Researcher: Which surface of the target does the binder cover? The target is a SUKH-4 family immunity protein from Streptomycetaceae, and the design is a 77-residue minibinder.

Target: MGGIGRAVEVLDVHLAVGAAEGFGLVGAVAPIGGAGREREGARWVGDDYGTNLWVEDGSGAVVSAMPGVVERRFVNSGFDRFTACLDLFGRWVAVMEAGGEPEPPDEDEVDALARGLASVDGAALEGPDHWWSLVIEQIRDGLI

Starting binder: MRSKSEIADEFYEIYKETLKELRKKHGIPRDGFLAPSKSELEEMLEEALEGGDDSDVEEYAKNFAKAKVEEYRRRRR

Predicted structure:
Amino acid sequence: MGGIGRAVEVLDVHLAVGAAEGFGLVGAVAPIGGAGREREGARWVGDDYGTNLWVEDGSGAVVSAMPGVVERRFVNSGFDRFTACLDLFGRWVAVMEAGGEPEPPDEDEVDALARGLASVDGAALEGPDHWWSLVIEQIRDGLI
Amino acid sequence: MRSKSEIADEFYEIYKETLKELRKKHGIPRDGFLAPSKSELEEMLEEALEGGDDSDVEEYAKNFAKAKVEEYRRRRR
């Protein structure tokens, strides 16, 4: 049993993604590619409007994966870390919007987000191909 | 003939501009619609433009952005 245990419920997923879902980073309606799609040894917990998000039973890690797009991209070392990062992201975006931050945001504001994410989960930004690293990169590039 | 990298860059520019227009039109705040990485996009574009005609990248990018906004709005109803 991974770090999230077997009792994680769909309701818990909806609560966790709610803030970030308002900004379109993640959603939790149904797996992309049709209902009932499965990933062996993993449980679906949402999607990023392009790939599915899974909690792996063995490692407990949250990963992004979609056949034909990406085989496995690390997101977070555990589901609780994933929900904490989503909450941090949602609050960061709300502050940026309230302050009228330009697009792209000032580099110091993006650095603060990255430091916060790494503080929640030291593995989140360790690789350039990690999911949160793509989020940070795309914010810096003005894509999101 | 443009490289896959140059076509991907054009996709991102059109995608970004289209998303800004659609978000403004529908009152969607700053969003986090994560795009594919550039290498993933290059693979996707290679498949989508198979046959060698890259003149459709604008339509492809606009439809990609529209699909994301439509799905977001559908889920938020």
């Amino acid at each position: 049993m991974g770090g999230i245990g077997r009792a994680v419920e769909v309701l818990d997923v909806h609560l966790a993604v709610g803030a970030a879902e308002g900004f379109g980073l993640v959603g939790a309606v149904a797996p992309i590619g049709g209902a009932g799609r499965e990933r062996e040894g993993a449980r679906w917990v949402g999607d990023d409007y392009g790939t599915n998000l899974w909690v792996e039973d063995g490692s407990g890690a949250v990963v992004s994966a979609m056949p034909g797009v990406v085989e496995r991209r690390f997101v977070n070392s555990g589901f609780d870390r994933f929900t904490a990062c989503l909450d941090l992201f949602g609050r960061w975006v709300a502050v940026m919007e309230a302050g009228g931050e330009p697009e792209p945001p000032d580099e110091d504001e993006v650095d603060a987000l990255a430091r916060g994410l790494a503080s929640v989960d030291g593995a989140a930004l360790e690789g350039p191909d990690h999911w949160w690293s793509l989020v940070i990169e795309q914010i810096r590039d003005g894509l999101i | 003939m443009r490289s896959k990298s140059e076509i991907a860059d054009e996709f991102y520019e059109i995608y970004k501009e289209t998303l800004k227009e659609l978000r403004k039109k529908h009152g969607i705040p700053r969003d986090g619609f994560l795009a594919p990485s550039k290498s993933e996009l290059e693979e996707m574009l290679e498949e989508a433009l198979e046959g060698g005609d890259d003149s459709d990248v604008e339509e492809y990018a606009k439809n990609f952005a529209k699909a994301k906004v439509e799905e977001y709005r559908r889920r938020r109803r």

Modeller: It covers a patch of helices, loops and strands, with hydrophobic target residues such as Tyr49, Trp131 and Leu143 alongside the charged Asp47, Arg73 and Glu103. All structures and binding outcomes here come from a prediction model, not from measurement.

Researcher: What happens with D31T, F33K and R75Q?

Modeller: Binder Asp31 grazes the target, Phe33 rests on target Gly24 and Tyr49, and Arg75 touches that tyrosine while pairing with target Asp47. The mutant ranks far lower than the start and has no reliable pose. Losing both packing and a salt bridge may be responsible.

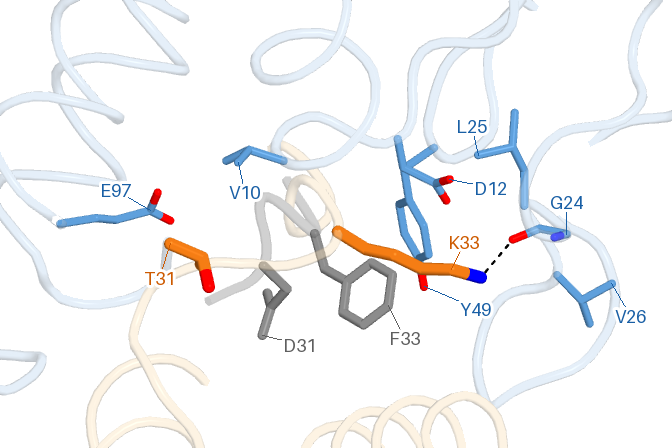
F33K and D31T near target Gly24 and Tyr49, with old side chains gray, new ones orange and target residues blue. Throughout, dashed lines are the polar contacts of just the one model drawn; the text follows the consensus of the predictions, so the two can differ.

Researcher: What about L34S, E40D and K68F?

Modeller: In the binder's loop, Leu34 nestles among target Trp131, Leu134, Val135 and Gln138. Binder Glu40 pairs with target Arg73, and Lys68 hydrogen-bonds to the target's Tyr49 backbone. The predicted effect is strongly negative, with placement uncertain. Serine probably leaves a hydrophobic patch uncovered, and phenylalanine cannot supply lysine's hydrogen bond.

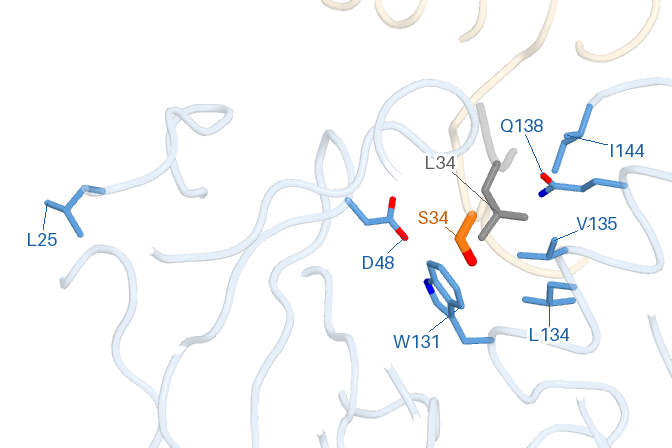
L34S beside target Trp131, Leu134 and Val135.

Researcher: And R30L, L34F and S37N?

Modeller: The backbone of binder Arg30 bonds to target Glu97, while Ser37 joins Leu34 against target Leu134. This combination ranks far lower. No dependable pose emerges, so it is only a guess that phenylalanine fits leucine's space poorly.

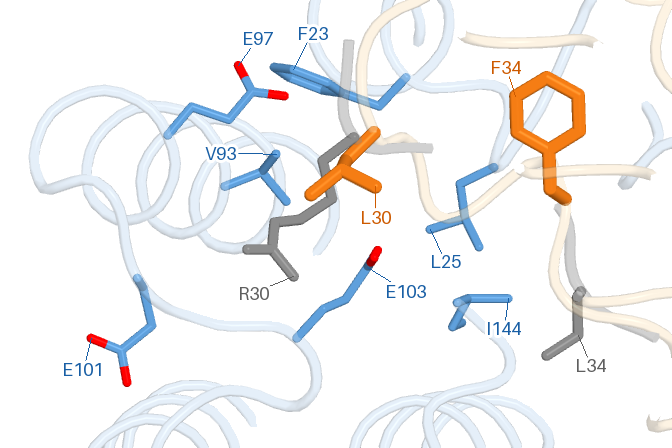
L34F and R30L overlaid on the earlier pose, near target Leu25 and Glu97.

Researcher: How do L34T, E40D and R76I fare?

Modeller: Besides that packed leucine and the glutamate paired with target Arg73, they replace binder Arg76, which skims target Glu21 and Gly22. They are predicted to impair binding. The binder shifts and Asp40 keeps the salt bridge, but Thr34 makes only faint contact, suggesting it is too small and polar here.

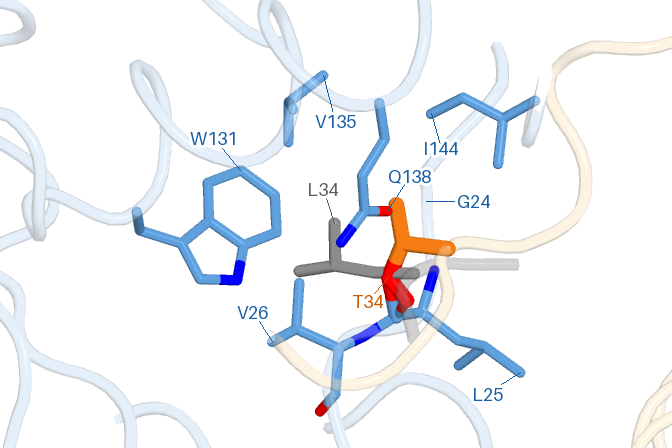
L34T beside target Trp131, Val135 and Gln138.

Researcher: What do Y12M, R23P and E40R do?

Modeller: Binder Tyr12 lies against target Leu143, while Arg23 and Glu40 form salt bridges to target Glu103 and Arg73. The set is predicted to be very harmful, and leaves no trustworthy pose. Proline may disrupt the first helix, and the new arginine could repel target Arg73.

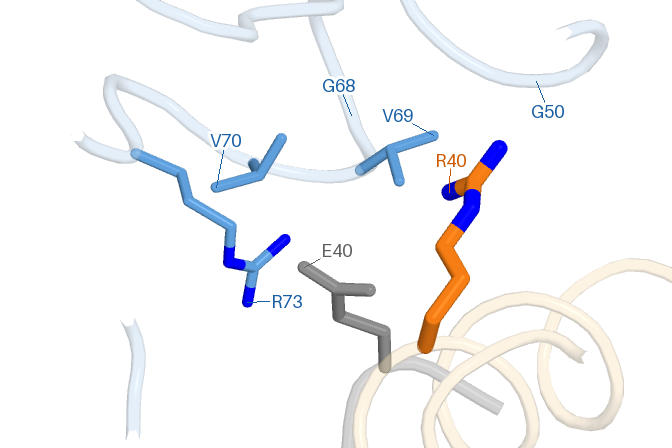
E40R overlaid on the earlier pose, near target Val69 and Arg73.

Researcher: And Y12V, K20M and F33M?

Modeller: The binder's Tyr12 and Phe33 rings cover target Leu143 and Tyr49 respectively, and its Lys20 just reaches target Glu103. The mutant ranks much lower. Its placement is unresolved, though the loss of broad aromatic surfaces is a plausible cause.

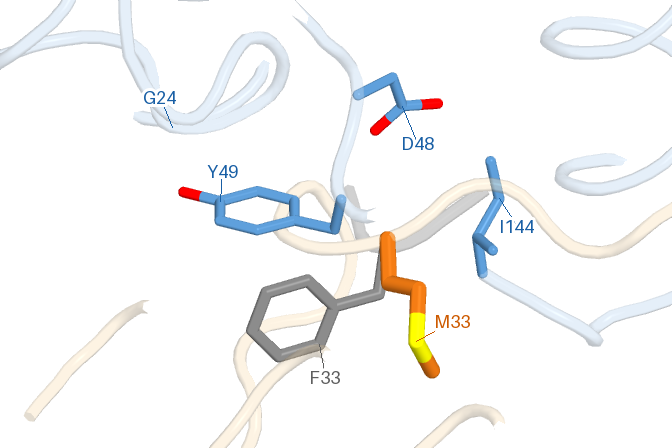
F33M near target Gly24 and Tyr49.

Researcher: What follows from K20R, L34Y and R76L?

Modeller: Binder Lys20 and Arg76 are marginal contacts, whereas Leu34 sits against the target helix bearing Trp131. The predicted effect is negative. In a shifted pose, binder Arg20 bonds to the backbone of target Gly142, and Tyr34 reaches target Asp48 but loses Trp131. The longer, more polar ring may suit this site less well.

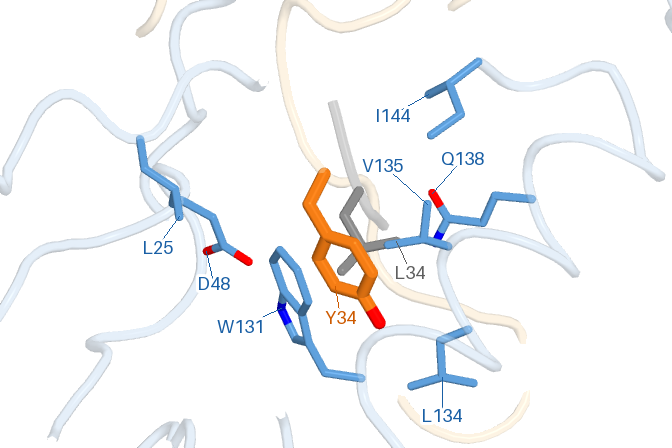
L34Y among target Asp48, Trp131 and Gln138.

Researcher: What about G32A, E40K and E71A?

Modeller: Binder Gly32 shares a backbone hydrogen bond with target Phe23, Glu40 pairs with target Arg73, and Glu71 leans on target Tyr49. Binding is predicted to be greatly impaired, with no convincing pose. As with E40R, a positive charge facing target Arg73 is a suspect.

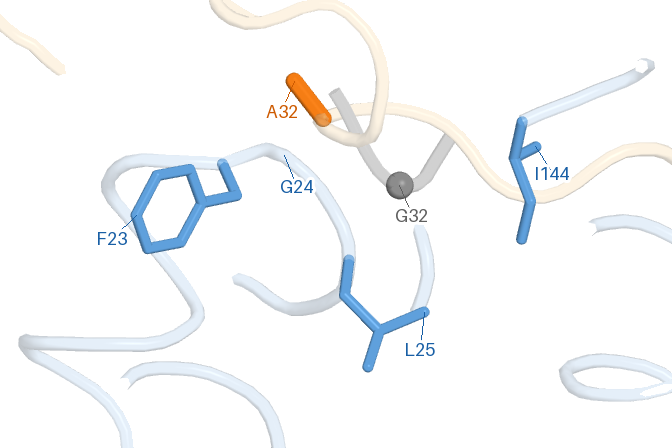
G32A overlaid on the earlier pose, near target Phe23 and Gly24.

Researcher: And K20H, E71R and R75E?

Modeller: Binder Lys20 hardly engages, but Glu71 and Arg75 both touch target Tyr49, with Arg75 bridging to target Asp47. This mutant ranks lower. Binder Arg71 takes over the bridge, and both swapped residues bond to target His14, yet the pose moves and binder Phe33 leaves the tyrosine. Restoring the charge pair may not make up for that packing.

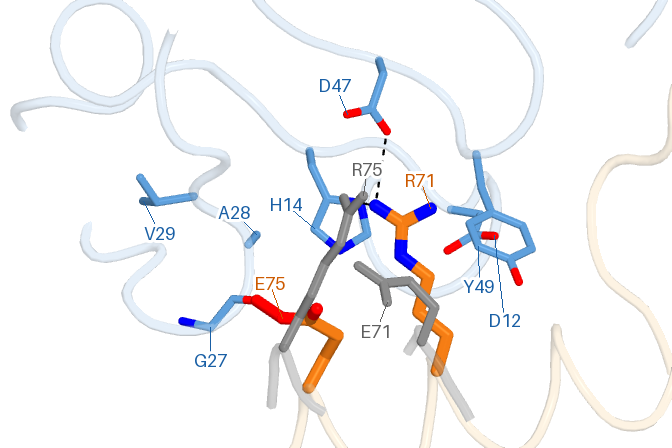
R75E and E71R near target His14, Asp47 and Tyr49.

Researcher: How about F33L, A35G and E40D?

Modeller: Binder Phe33 covers target Gly24 and Tyr49, Ala35 bonds through its backbone to target Gln138, and Glu40 pairs with target Arg73. The result ranks far lower. The hydrogen bond and salt bridge survive a shift, and binder Leu33 still meets the tyrosine, so contacts hardly explain so large a drop. Glycine might loosen the loop.

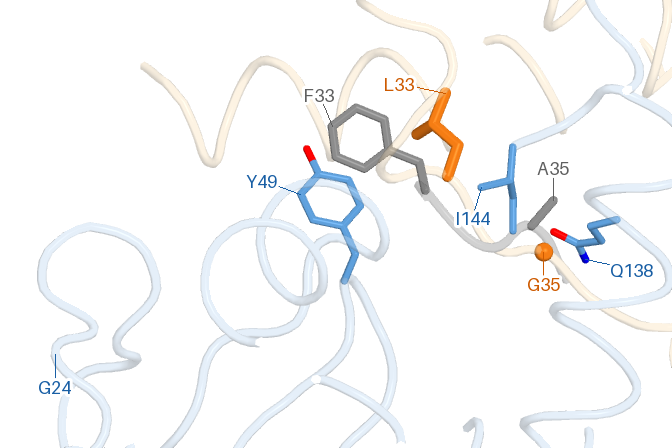
F33L and A35G near target Tyr49 and Gln138.

Researcher: What happens with G32V and R76H?

Modeller: Binder Gly32 has its backbone bond to target Phe23, and Arg76 brushes target Glu21 and Gly22. The pair is predicted to improve binding and becomes the running best. The binder repositions, setting Val32 against target Phe89 and Trp131 and Tyr15 against target Leu143, while His76 finds no lasting partner. Hydrophobic burial of the valine seems the likelier cause, though neither mutation appears alone.

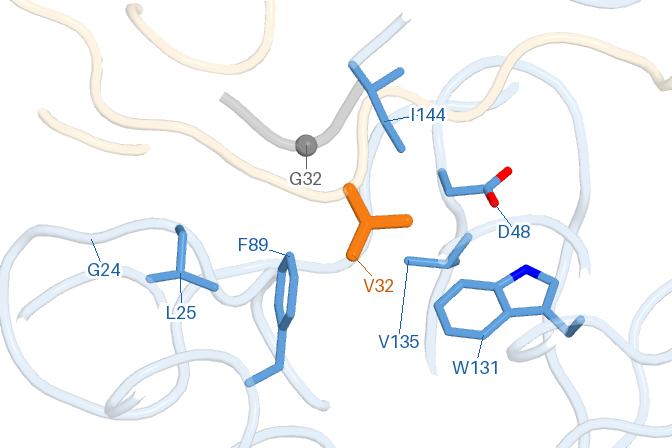
G32V near target Phe89 and Trp131.

Researcher: On that background, what do Y12D, K16R and Y72E do?

Modeller: Binder Tyr12 and Lys16 both press on target Leu143, while Tyr72 now only grazes target Tyr49. The mutant ranks far below the running best and lacks a credible pose. Replacing aromatics with carboxylates probably suits this hydrophobic and acidic surface badly.

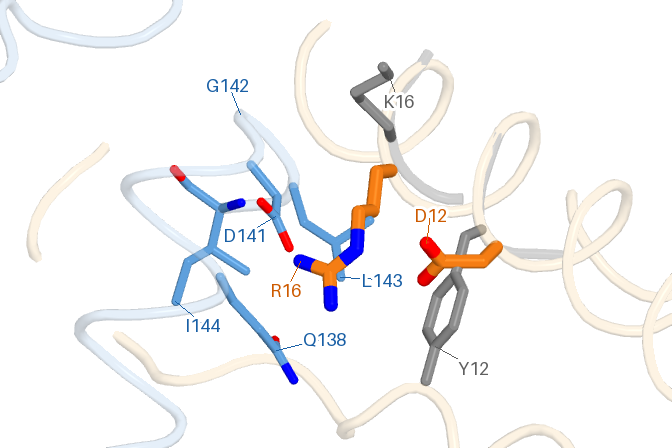
K16R and Y12D overlaid on the earlier pose, near target Asp141 and Leu143.

Researcher: And D31N with Y60E?

Modeller: Binder Asp31 lightly touches target Phe89 and Ile144, and Tyr60 has no consistent contact. The predicted effect is strongly negative. Binder Asn31 makes only glancing contacts, and the altered pose takes Tyr15 off target Leu143. Binder Glu60 also finds no partner, so any effect it has may be indirect, perhaps through the fold.

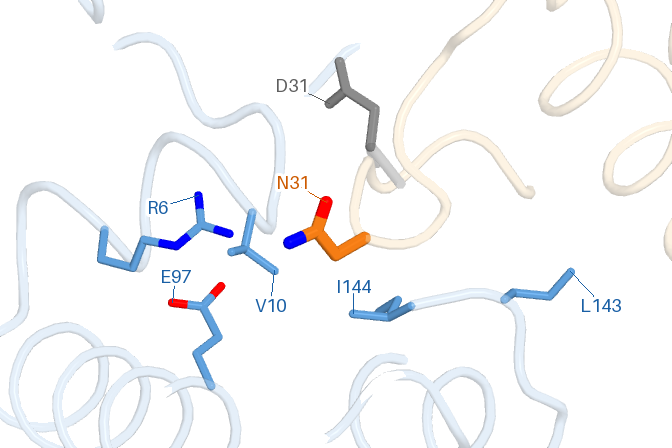
D31N near target Val10, Glu97 and Ile144, with the old binder overlaid on the new pose.

Researcher: What about Y12L and F33L?

Modeller: These binder rings rest on target Leu143 and Tyr49, respectively. Replacing them is predicted to be harmful. The pose shifts and both leucines make only slight contact, suggesting that hydrophobicity without a ring's reach is insufficient.

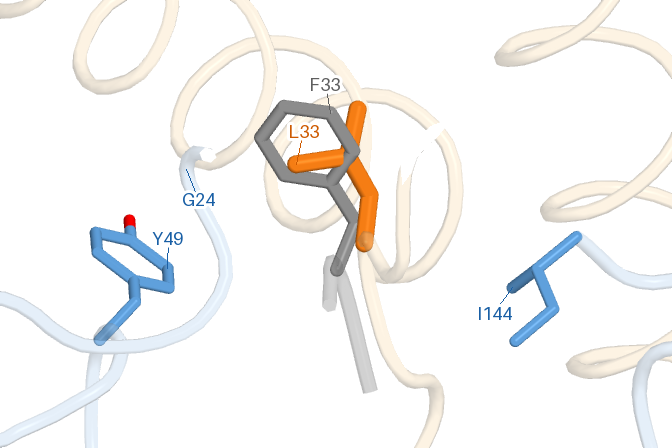
F33L near target Gly24, Tyr49 and Ile144.

Researcher: How do R30L and D31Q fare?

Modeller: Binder Asp31 is loosely engaged, but Arg30 now lies along target Trp92, Val93, Pro105 and Ile144 and pairs with target Glu103. The mutant ranks lower. Leucine loses that salt bridge, binder Gln31 bonds to the backbone of target Glu9 and Val10, and binder Val32 leaves target Phe89 and Trp131. The loop seems to be drawn away from its hydrophobic site.

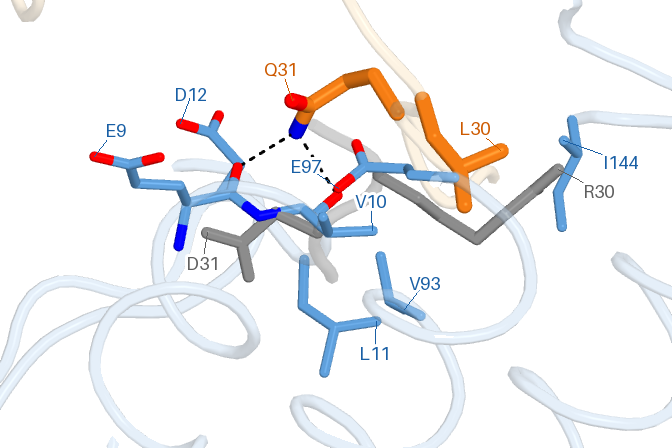
R30L and D31Q near target Glu9, Val10 and Glu97.

Researcher: And P29Y with R30I?

Modeller: Binder Pro29 rests on target Glu97, next to Arg30 and its network of contacts. These mutations are predicted to impair binding severely, and no pose is reliable. Losing proline's rigidity and arginine's charge could each contribute.

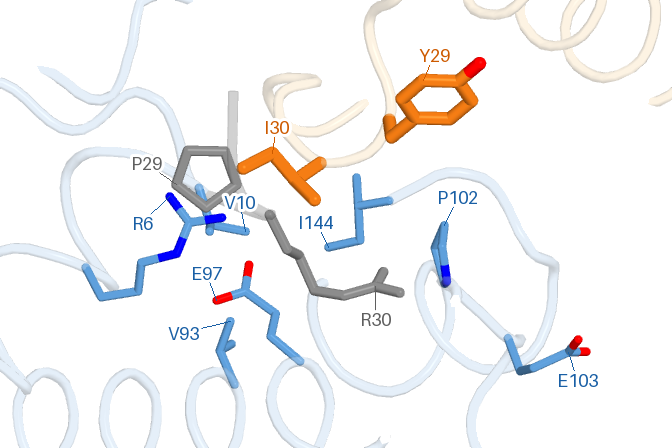
R30I and P29Y near target Glu97 and Glu103.

Researcher: What comes of Y15L, F33L and K68R?

Modeller: Binder Tyr15 touches target Leu143, Phe33 and Lys68 touch target Tyr49, and the lysine also bonds to the backbone of target Asp48. This set ranks lower. Each replacement keeps its packing partner in a shifted pose, with binder Arg68 bonding to the tyrosine's backbone instead. The contacts offer no clear explanation.

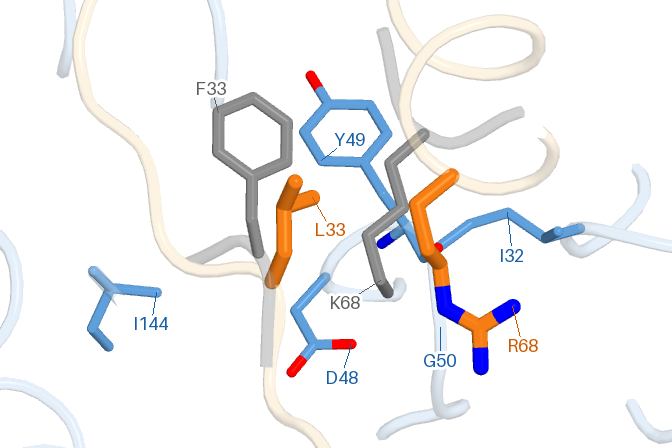
K68R and F33L near target Asp48, Tyr49 and Gly50.

Researcher: What about L19I, D31Y and F64Y?

Modeller: Binder Leu19 meets target Ile144, Asp31 skims target Phe89 and Ile144, and Phe64 has no stable partner. The predicted effect is positive, making this the running best. As the pose adjusts, binder Tyr31 settles among target Phe89, Trp92, Val93, Ile139 and Ile144. Binder Ile19 moves to target Leu143, and Tyr64 brushes target Met66. Exchanging a charge for a large ring in a hydrophobic pocket plausibly outweighs the contacts binder Arg30 loses, although the other mutations may contribute.

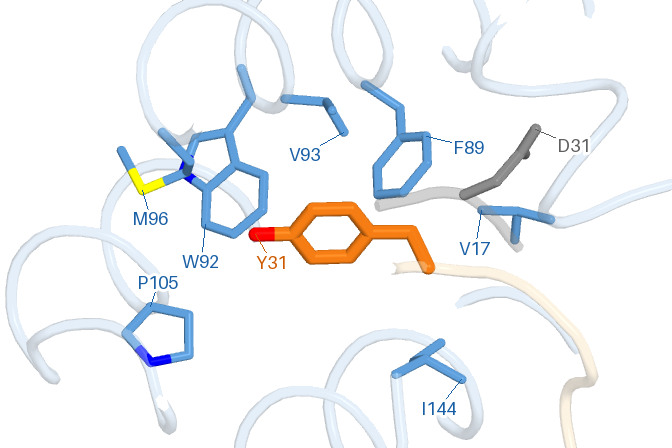
D31Y among target Phe89, Trp92, Val93 and Ile144.

Researcher: From there, what do I7L, H26Y and I28L do?

Modeller: None of these binder residues holds a contact with the target. The mutant ranks higher and is kept. The replacements make no steady contact either, but in the shifted pose binder Lys16 gains target Asp141, Tyr31 gains target Pro105, and Val32 gains target Gly24. The effect may be indirect, through how the binder's first helix and loop sit.

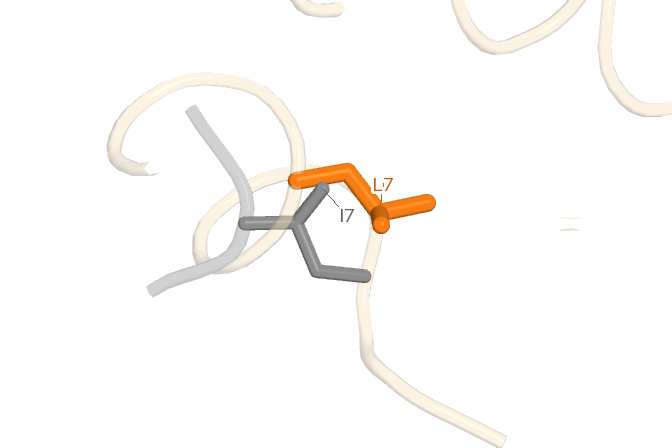
I7L, with no target residue close enough to be drawn.

Researcher: Which design is best overall?

Modeller: That one, combining I7L, L19I, H26Y, I28L, D31Y, G32V, F64Y and R76H. It ranks far higher than the start, and its interface is predicted with confidence.

Final binder: MRSKSELADEFYEIYKETIKELRKKYGLPRYVFLAPSKSELEEMLEEALEGGDDSDVEEYAKNYAKAKVEEYRRRHR

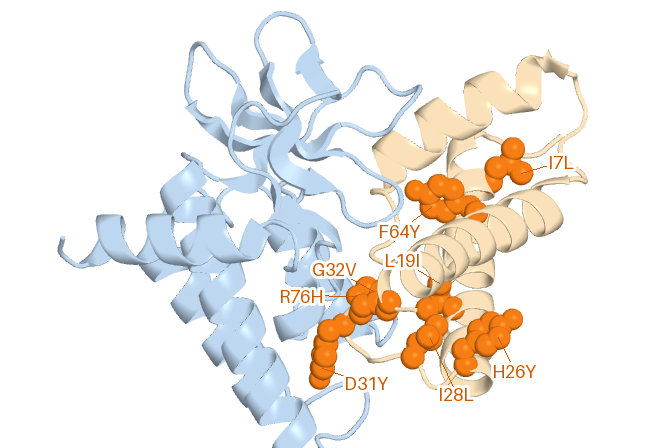
The final complex, with the target pale blue, the binder pale orange and side chains that differ from the start as orange spheres.

Researcher: So what does this target want from a binder?

Modeller: The predictions favor a loop with well-fitted hydrophobic side chains, though grouped mutations make each preference an inference. Binder position 31 takes a large aromatic against target Phe89 and Trp92. Position 32 takes valine, which ends up on target Gly24 and Tyr49, and position 34 keeps leucine against target Trp131 and Val135.

Around the loop, they favor binder Tyr12 and Tyr15 on target Leu143, and third-helix side chains surrounding target Tyr49. Charges are best matched: binder Glu40 pairs with target Arg73, while binder Lys16, Arg23, Lys68 and Arg75 meet target Asp141, Glu103, Asp48 and Asp47, respectively.

On the binder, the predictions argue against a positive charge at position 40 and against replacing Tyr12, Arg30, Leu34 or Phe33. Every mutant that changes one of these ranks lower, even though Phe33 is not among the final contacts.